Interviewer: The target is an archaeal PaaI family thioesterase: MIGSDLFREHLEIKVDEIRDGYAKMSLEITTKHTNAHGFTHGGVLFALADCAFAEAVNFGKRQAVAIQVSINYLRPTSEGDILTAEATTVSDGKSLTLCSVTIKKEDKDVALFSGLAYKIRPDKKI

The starting antibody Fv, numbered sequentially along each chain, is: VH: EVQLVESGGGLVQPGGSLRLSCAASGFTLSNHIMHWVRQAPGKGLEWVASINAQLDKTSYADSVKGRFTISADTSKNTAYLQMNSLRAEDTAVYYCARRSDDEDNPRLNLFLHYWGQGTLVTVSS VL: DIQMTQSPSSLSASVGDRVTITCRASQSIRNYRLAWYQQKPGKAPKLLIYSDTYLQSGVPSRFSGSRSGTDFTLTISSLQPEDFATYYCQQLYNAYLYTFGQGTKVELK

A model of the two together, with the target as the first chain:
């Protein structure tokens, strides 16, 4: 059970699909998503990717925390654009999960995000 | 090549109805915000309505709210303007228009670069 | 609502003249929200200037745009025969709501 993600709701990020190790999200860039120069704020793109990453790694009852992330901004976007973020698991071990998130406008890459998450194990011993 | 072709204009009596079409080619209509802009004879340009078909999100000028409905049929790649309760002041050439979509220039992409040829609507008894 | 008022409504000029058209916003607008269009009789409008001051590709360098507060100016440094047309400013409040000025007709003297 996922409680309300107030930051995701504030940014109006839409959840399109969530599966174990995968998430797809979308966002319309509106006026509130723009920086002082009128471009899409880089922090908005980061939040979109991070939301997809978080759902991919925290699927079901699993708890994981991000320990390293990086993002590369490849193409500018503008108000009125619809962006999709697709998170996929690249490597999944006992303690660590690596996911990549691609943000696209139509079929063109806008940003690439890589996230490493540490799995919090349920306490089996005292 | 991006092309927009309006159709459906004609002569109609006050209080009547008419549906305009904007057939799009060279792009997928649901990926872009589409606009209607009109121009009364000898007058300036007036923005009328916009639609994002992917989000089913619309906006209207105050002069047409409640009388005009913008819509789209994505399977036909066509936008529509349903005009009801027509008045003499609705007499105009109606253009459909689309924003730029330059990969490297997001500031350009706020403004209407692609226009159709327009279709004339005359509201007269 | 933001209204855009152009002045003059019309002007007469000779080839080679410097022409200046002003568009005033009824209230402050965000940067990069204004465009200028050219329209010739029987034709659709053509985008000339975007985001206050930027020249669209293929538009001659004699055209320029400027801003001072709520006043926006289109300048043609040396008018050419093909520049006789009607010019419109246009602002956007957001991606879905646009407003045009009433237009300025530039005629041959």
């Amino acid at each position: 059970m996922i409680g309300s993600d107030l930051f995701r709701e504030h940014l109006e990020i839409k959840v399109d699909e969530i599966r174990d190790g995968y998430a797809k999200m979308s966002l319309e860039i509106t006026t509130k998503h723009t920086n002082a120069h009128g471009f899409t704020h880089g922090g908005v793109l980061f939040a979109l990717a991070d939301c997809a990453f978080a759902e991919a790694v925290n699927f079901g009852k699993r708890q994981a925390v991000a320990i390293q992330v990086s993002i590369n901004y490849l193409r500018p976007t503008s108000e009125g654009d619809i962006l999709t973020a697709e998170a996929t698991t690249v490597s999944d071990g006992k303690s660590l999960t690596l996911c990549s998130v691609t943000i696209k406008k139509e079929d063109k890459d806008v940003a690439l995000f890589s996230g490493l998450a540490y799995k919090i194990r349920p306490d089996k011993k005292i | 090549e991006v092309q927009l072709v309006e159709s459906g204009g004609g002569l109609v009596q006050p209080g009547g109805s008419l549906r305009l079409s904007c057939a799009a080619s060279g792009f997928t209509l649901s990926n872009h915000i589409m606009h209607w802009v009109r121009q009364a004879p000898g007058k300036g340009l007036e923005w009328v309505a916009s639609i994002n078909a992917q989000l089913d999100k619309t906006s209207y000028a105050d002069s047409v709210k409640g009388r005009f409905t913008i819509s789209a049929d994505t399977s036909k790649n066509t936008a529509y303007l349903q005009m009801n309760s027509l008045r003499a002041e609705d007499t105009a050439v109606y253009y459909c228009a689309r924003r730029s979509d330059d990969e490297d220039n997001p500031r350009l992409n706020l403004f209407l670069h692609y226009w159709g040829q327009g279709t004339l609507v005359t509201v007269s008894s | 609502d933001i209204q855009m008022t152009q002045s003059p409504s019309s002007l007469s000029a000779s080839v080679g003249d410097r022409v200046t058209i002003t568009c005033r916003a009824s209230q402050s607008i965000r940067n990069y929200r204004l465009a200028w269009y050219q329209q010739k009789p029987g034709k659709a409008p053509k985008l000339l200037i975007y985001s206050d001051t930027y020249l669209q590709s293929g538009v001659p360098s004699r055209f320029s745009g400027s801003r001072s507060g709520t006043d926006f100016t289109l300048t043609i440094s040396s008018l050419q025969p093909e520049d006789f047309a009607t010019y419109y400013c246009q602002q956007l409040y957001n991606a879905y709501l646009y407003t045009f000025g009433q237009g300025t007709k530039v005629e041959l003297k």

Designer: All structures and binding effects here are computed; none is measured.

Interviewer: Take VH Asn52Asp/Leu55Met/Leu110Asn with VL Tyr93Val. Leu55 rests on target Glu28 and Ile82, while the others only graze the surface. Which is predicted to bind more strongly, this candidate or the starting reference?

Designer: The reference, by a wide predicted margin. The candidate has no reliable pose. Asp52 might repel nearby Glu28, but no mutation is isolated.

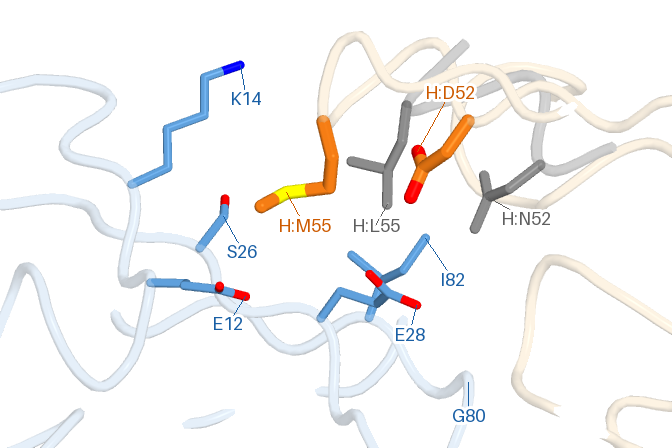
VH Leu55Met/Asn52Asp near target Glu28 and Ile82, with old side chains gray, new ones orange and target residues blue. Each close-up shows one of several predicted models, with close polar atoms joined by dashes; the description keeps to bonds found in a majority of the models.

Interviewer: Does VH Asn52Trp/Glu103Asp gain predicted affinity? Asn52 skims target Glu28, Gly80 and Ile82; Glu103 forms salt bridges with target Arg75 and Lys108.

Designer: No, predicted affinity falls. Trp52 packs more widely, but the shorter Asp103 loses Arg75, and VH Arg99 loses its bridge to target Asp81. Added bulk may unsettle neighboring contacts.

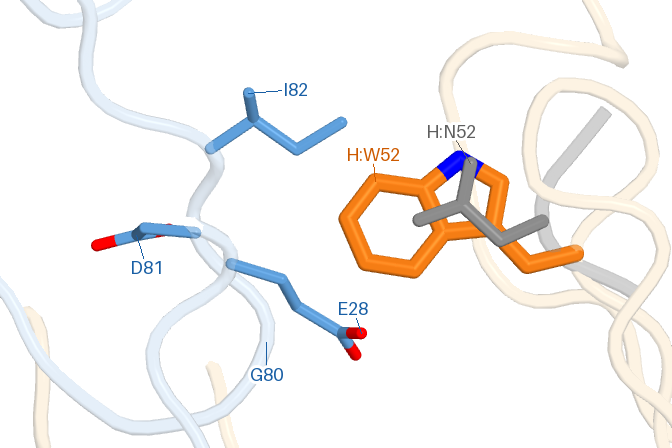
VH Asn52Trp with target Glu28, Gly80, Asp81 and Ile82.

Interviewer: Which way would VH Arg107Met with VL Tyr32Glu move modelled binding? Arg107 lies against target Phe39 and hydrogen-bonds to the backbone of His37, which Tyr32 also touches.

Designer: Downward, in the prediction. Met107 keeps Phe39 but cannot donate that hydrogen bond. Glu32 makes its own to His37, apparently without compensating.

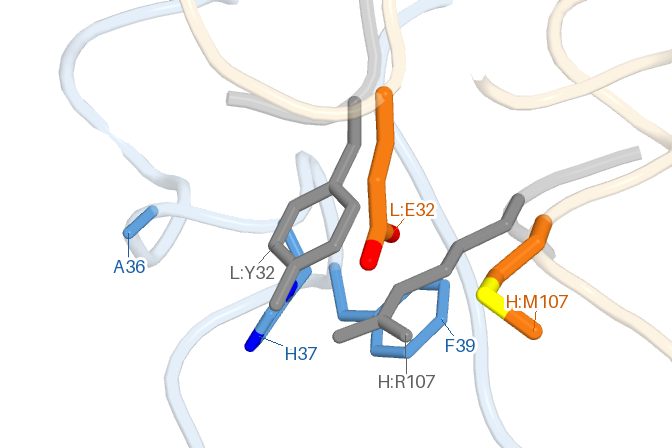
VH Arg107Met and VL Tyr32Glu with target His37 and Phe39.

Interviewer: Does computed binding go down after VH His32Val/Arg99Lys? His32 brushes target Glu106; Arg99 bonds to target Asp81 and the Glu79 backbone.

Designer: No, it is predicted to rise, making this the reference. Val32 packs against Glu106, and Lys99 keeps the Asp81 bridge. VH Asn52 and Gln54 gain hydrogen bonds to target Glu28 and Lys14, although VH Asp101 loses its bridge to Lys105. The smaller side chains may let the loops settle better.

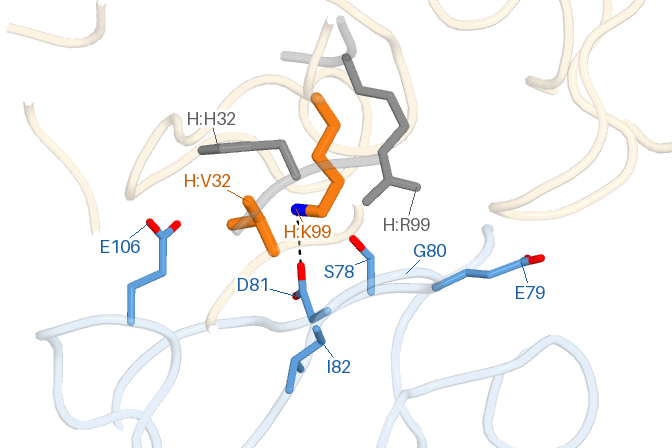
VH Arg99Lys/His32Val with target Glu79, Asp81 and Glu106.

Interviewer: Should VH Asn31Arg/Asn52Leu/Leu55His/Glu103Lys go into affinity maturation? Asn31 touches target Glu106, Asn52 bonds to Glu28, Leu55 covers Lys14 and Ser26 through Glu28, and Glu103 pairs with Arg75 and Lys108.

Designer: No, predicted binding suffers badly, and no convincing pose emerges. Leu52 cannot make the side-chain hydrogen bond, and Lys103 would face positive charges; either could contribute.

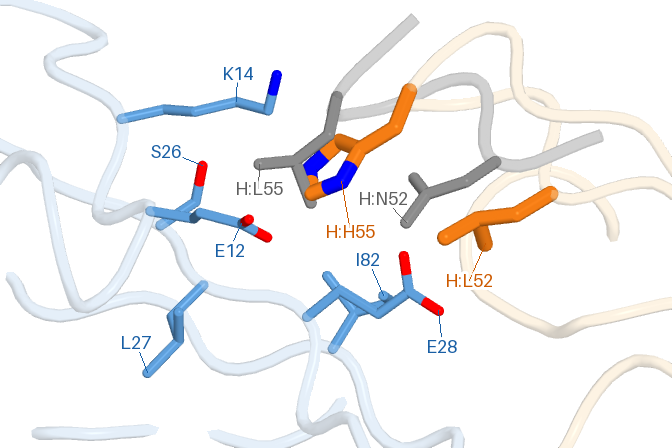
VH Leu55His/Asn52Leu with target Lys14, Glu28 and Ile82.

Interviewer: Rank VH Arg107Ser with VL Tyr32Thr/Tyr93Ser/Asn94Ile against the reference. Arg107 and Tyr32 lean on target Phe39 and His37 respectively; the other two are peripheral.

Designer: The reference is predicted to bind much more strongly. Ser107 hardly reaches Phe39, and Thr32 has no stable contact. These rings probably need larger partners.

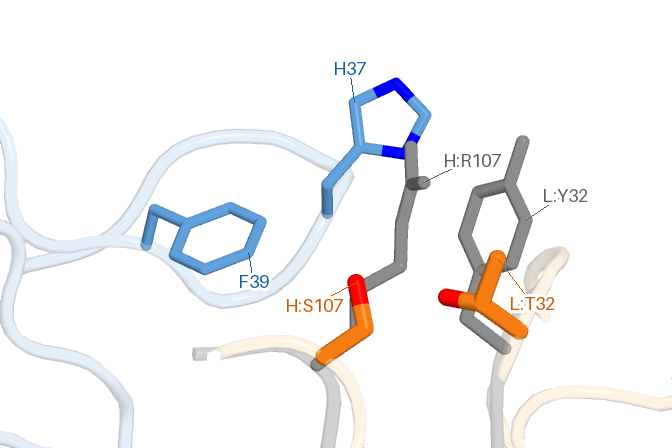
VH Arg107Ser and VL Tyr32Thr with target His37 and Phe39.

Interviewer: Is VH Leu55Ile with VL Tyr32Leu/Arg33Tyr a predicted affinity gain? Leu55 sits on the target's Glu28 strand, Tyr32 meets His37, and Arg33 pairs with Glu79.

Designer: No, computed affinity drops sharply, and the placement is uncertain. Removing the positive partner of Glu79 is one plausible cause.

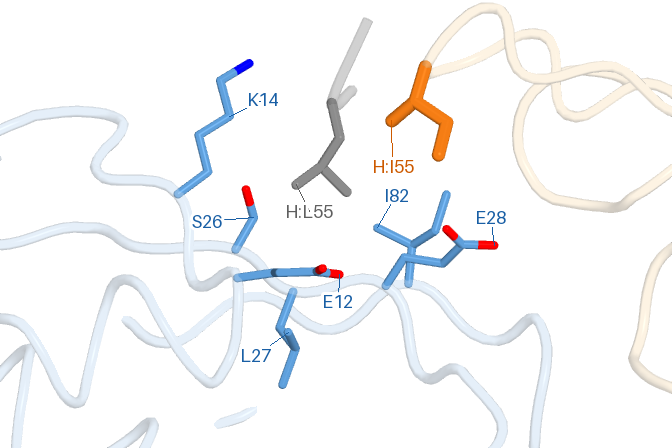
VH Leu55Ile with target Lys14, Ser26, Leu27 and Glu28.

Interviewer: Where does VH Asn31Gly/Gln54Lys/Leu55Ile send modelled binding? Asn31 contacts target Glu106, Gln54 hydrogen-bonds to Lys14 and Ser26, and Leu55 packs alongside.

Designer: Downward, by prediction. Gly31 nearly loses Glu106, Lys54 drops both hydrogen bonds, and Ile55 touches only Glu28 and Ile82. VH Asn52 also releases Glu28. This patch seems sensitive to side-chain shape.

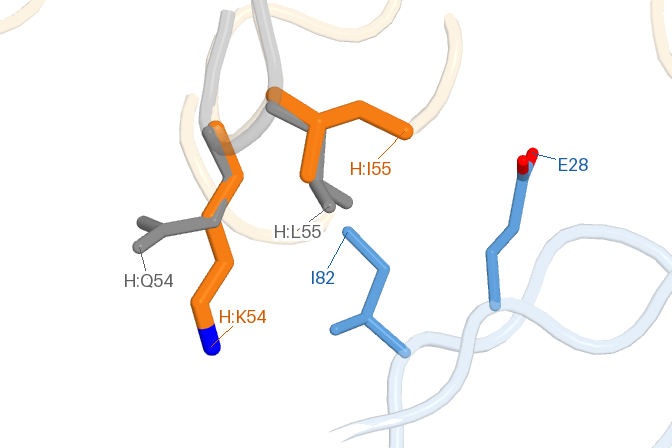
VH Leu55Ile/Gln54Lys with target Glu28 and Ile82, the old binder overlaid on the new pose.

Interviewer: Is VH Pro106Asn/Arg107Gly/Leu110Gln predicted to lower binding? Pro106 packs against target Phe39 and Pro76 and bonds through its backbone to Ser78. Arg107 shares Phe39, and Leu110 touches Glu79.

Designer: Yes, the predicted loss is large. Gln110 retains Glu79, but both Phe39 contacts and the Ser78 bond disappear. Trading proline away and adding glycine probably loosens the loop too.

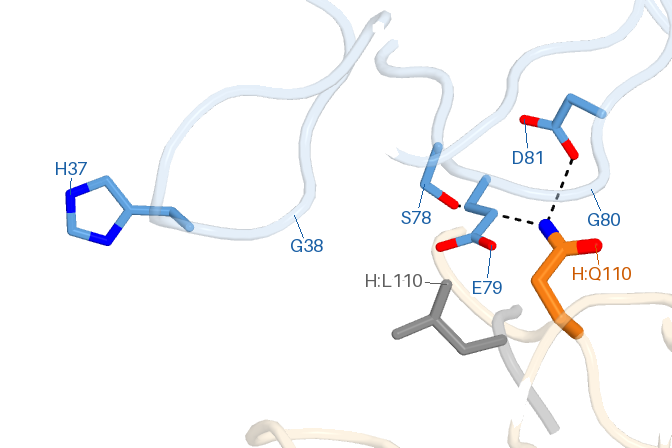
VH Leu110Gln with target Ser78, Glu79 and Gly80.

Interviewer: Is VH Arg98Phe/Asn109Ser worth carrying forward? Arg98 bridges to target Glu106; Asn109 lightly touches Ser78 and Lys105.

Designer: No, it is predicted to undermine binding severely, leaving no dependable pose. Phenylalanine cannot replace the salt bridge, which may explain it.

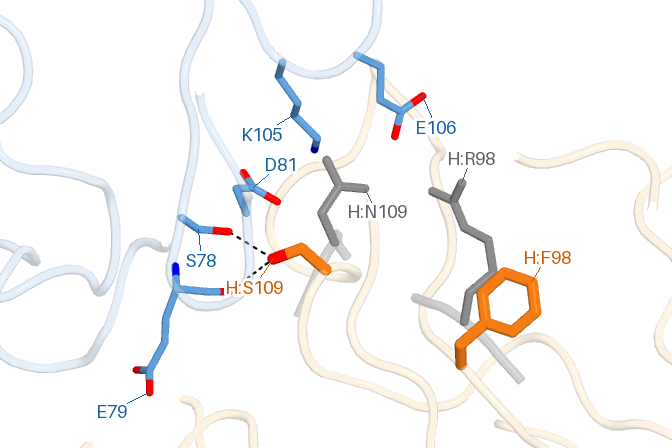
VH Asn109Ser/Arg98Phe with target Ser78, Lys105 and Glu106.

Interviewer: How does VH Ile33Leu/Asp56Ser/Arg98Asp/Asn109Gly rank? Ile33 rests on target Glu28 and Gly80, and Arg98 holds Glu106. Asp56 and Asn109 make only glancing contact.

Designer: The reference appears far stronger in the prediction, and the candidate's pose is unresolved. Again position 98 loses its positive charge, and aspartate could repel Glu106.

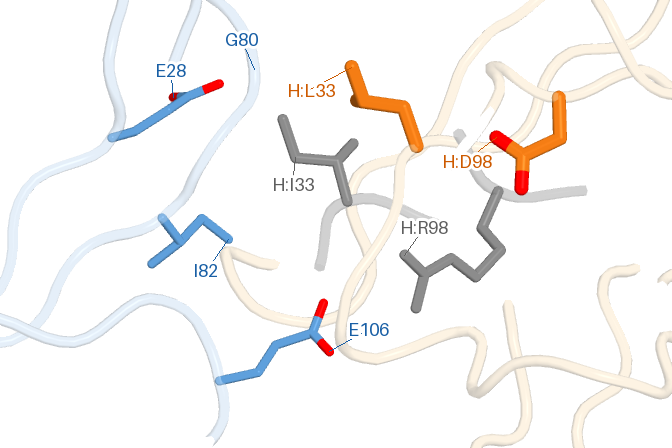
VH Ile33Leu/Arg98Asp with target Glu28, Gly80 and Glu106.

Interviewer: Does VH Asn31Thr/Glu103Ser/Asn109Gly raise computed affinity? Asn31 packs against target Glu106, Glu103 bridges to Arg75 and Lys108, and Asn109 is marginal.

Designer: Yes, predicted affinity improves, and this becomes the reference. Thr31 keeps Glu106, which gains a bridge from VH Lys99. Ser103 hydrogen-bonds to Arg75 and, through its backbone, to Lys105, so the old bridges seem dispensable. Gly109 stays marginal; its presence here suggests it did not sink the previous candidate alone.

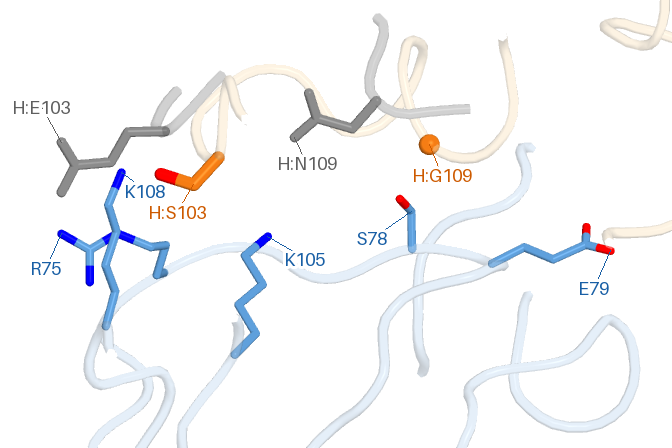
VH Glu103Ser/Asn109Gly with target Arg75, Lys105 and Lys108.

Interviewer: In what direction does VH Asn52Arg with VL Arg30Ile move predicted binding? Asn52 bonds to target Glu28 and touches Ile82; Arg30 just brushes target Thr31.

Designer: Steeply downward, as modelled. Arg52 gains a Glu28 salt bridge and a Gly80 backbone bond, while Ile30 stays peripheral. But the pose shifts: VH Thr31 and Val32 leave Glu106, and VH Gln54 loses Lys14. Arginine may be too long here.

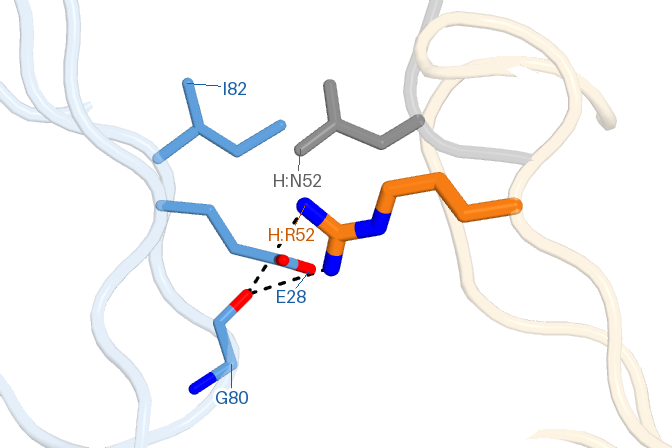
VH Asn52Arg with target Glu28, Gly80 and Ile82.

Interviewer: Does modelled binding fall with VH Ser30Asn/Leu110Arg and VL Asn94Asp/Ala95Ser? Leu110 lies against target Glu79, and the rest scarcely touch the target.

Designer: No, it is predicted to go up, giving a new reference. Arg110 bridges to Glu79 and packs against it and Gly80, while VH Ile33 gains Ile82. The other mutations make little contact. Charge pairing is the likeliest reason, consistent with neutral Asn110 and Gln110 appearing in lower-ranked candidates, though it is never isolated.

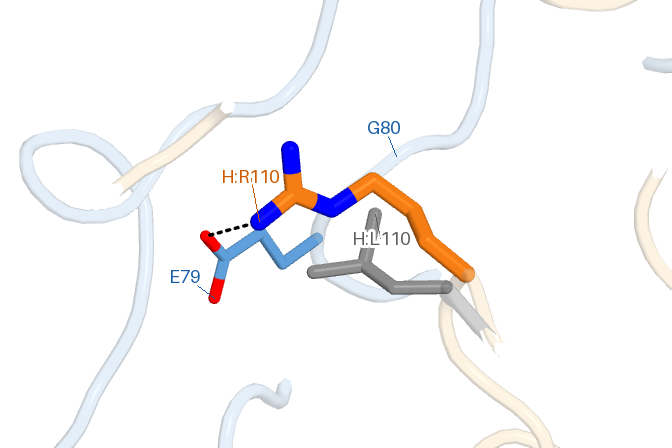
VH Leu110Arg with target Glu79 and Gly80.

Interviewer: Which design is best overall?

Designer: That one, with a confidently modelled interface and far better predicted binding than the start. It carries VH Ser30Asn/Asn31Thr/His32Val/Arg99Lys/Glu103Ser/Asn109Gly/Leu110Arg and VL Asn94Asp/Ala95Ser.

Its sequence is: VH: EVQLVESGGGLVQPGGSLRLSCAASGFTLNTVIMHWVRQAPGKGLEWVASINAQLDKTSYADSVKGRFTISADTSKNTAYLQMNSLRAEDTAVYYCARKSDDSDNPRLGRFLHYWGQGTLVTVSS VL: DIQMTQSPSSLSASVGDRVTITCRASQSIRNYRLAWYQQKPGKAPKLLIYSDTYLQSGVPSRFSGSRSGTDFTLTISSLQPEDFATYYCQQLYDSYLYTFGQGTKVELK

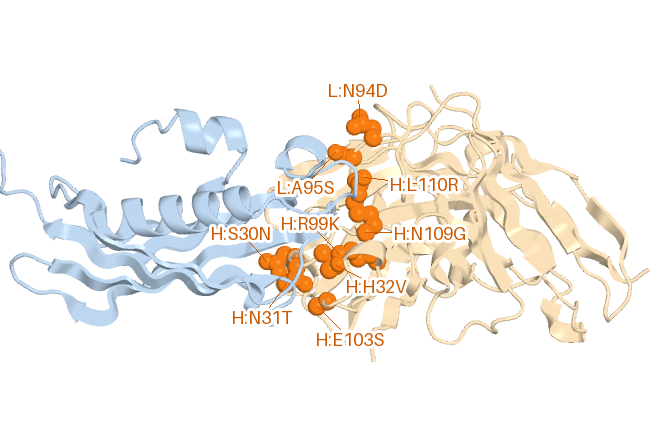
The final complex, with the target pale blue, the binder pale orange and side chains differing from the start as orange spheres.

Interviewer: What does this target want from a binder?

Designer: The predictions favor positive side chains facing its acids: VH Lys57 at Glu28, VH Arg98 and Lys99 at Glu106, Lys99 also at Asp81, and VH Arg110 and VL Arg33 at Glu79. In return, VH Asp56 and Asp104 pair with target Lys14 and Arg75.

They also favor close fit: compact VH Thr31 and Val32 against Glu106, polar VH Asn52 and Gln54 beside Leu55 on the strands around Glu28, and a small polar residue at VH 103. Target Phe39 and His37 want substantial packing from VH Pro106, VH Arg107 and VL Tyr32.

They disfavor enlarging VH 52, reshaping VH 55, removing the charge at VH 98, or shrinking the partners of those rings. Since mutations come in groups, each preference is an inference.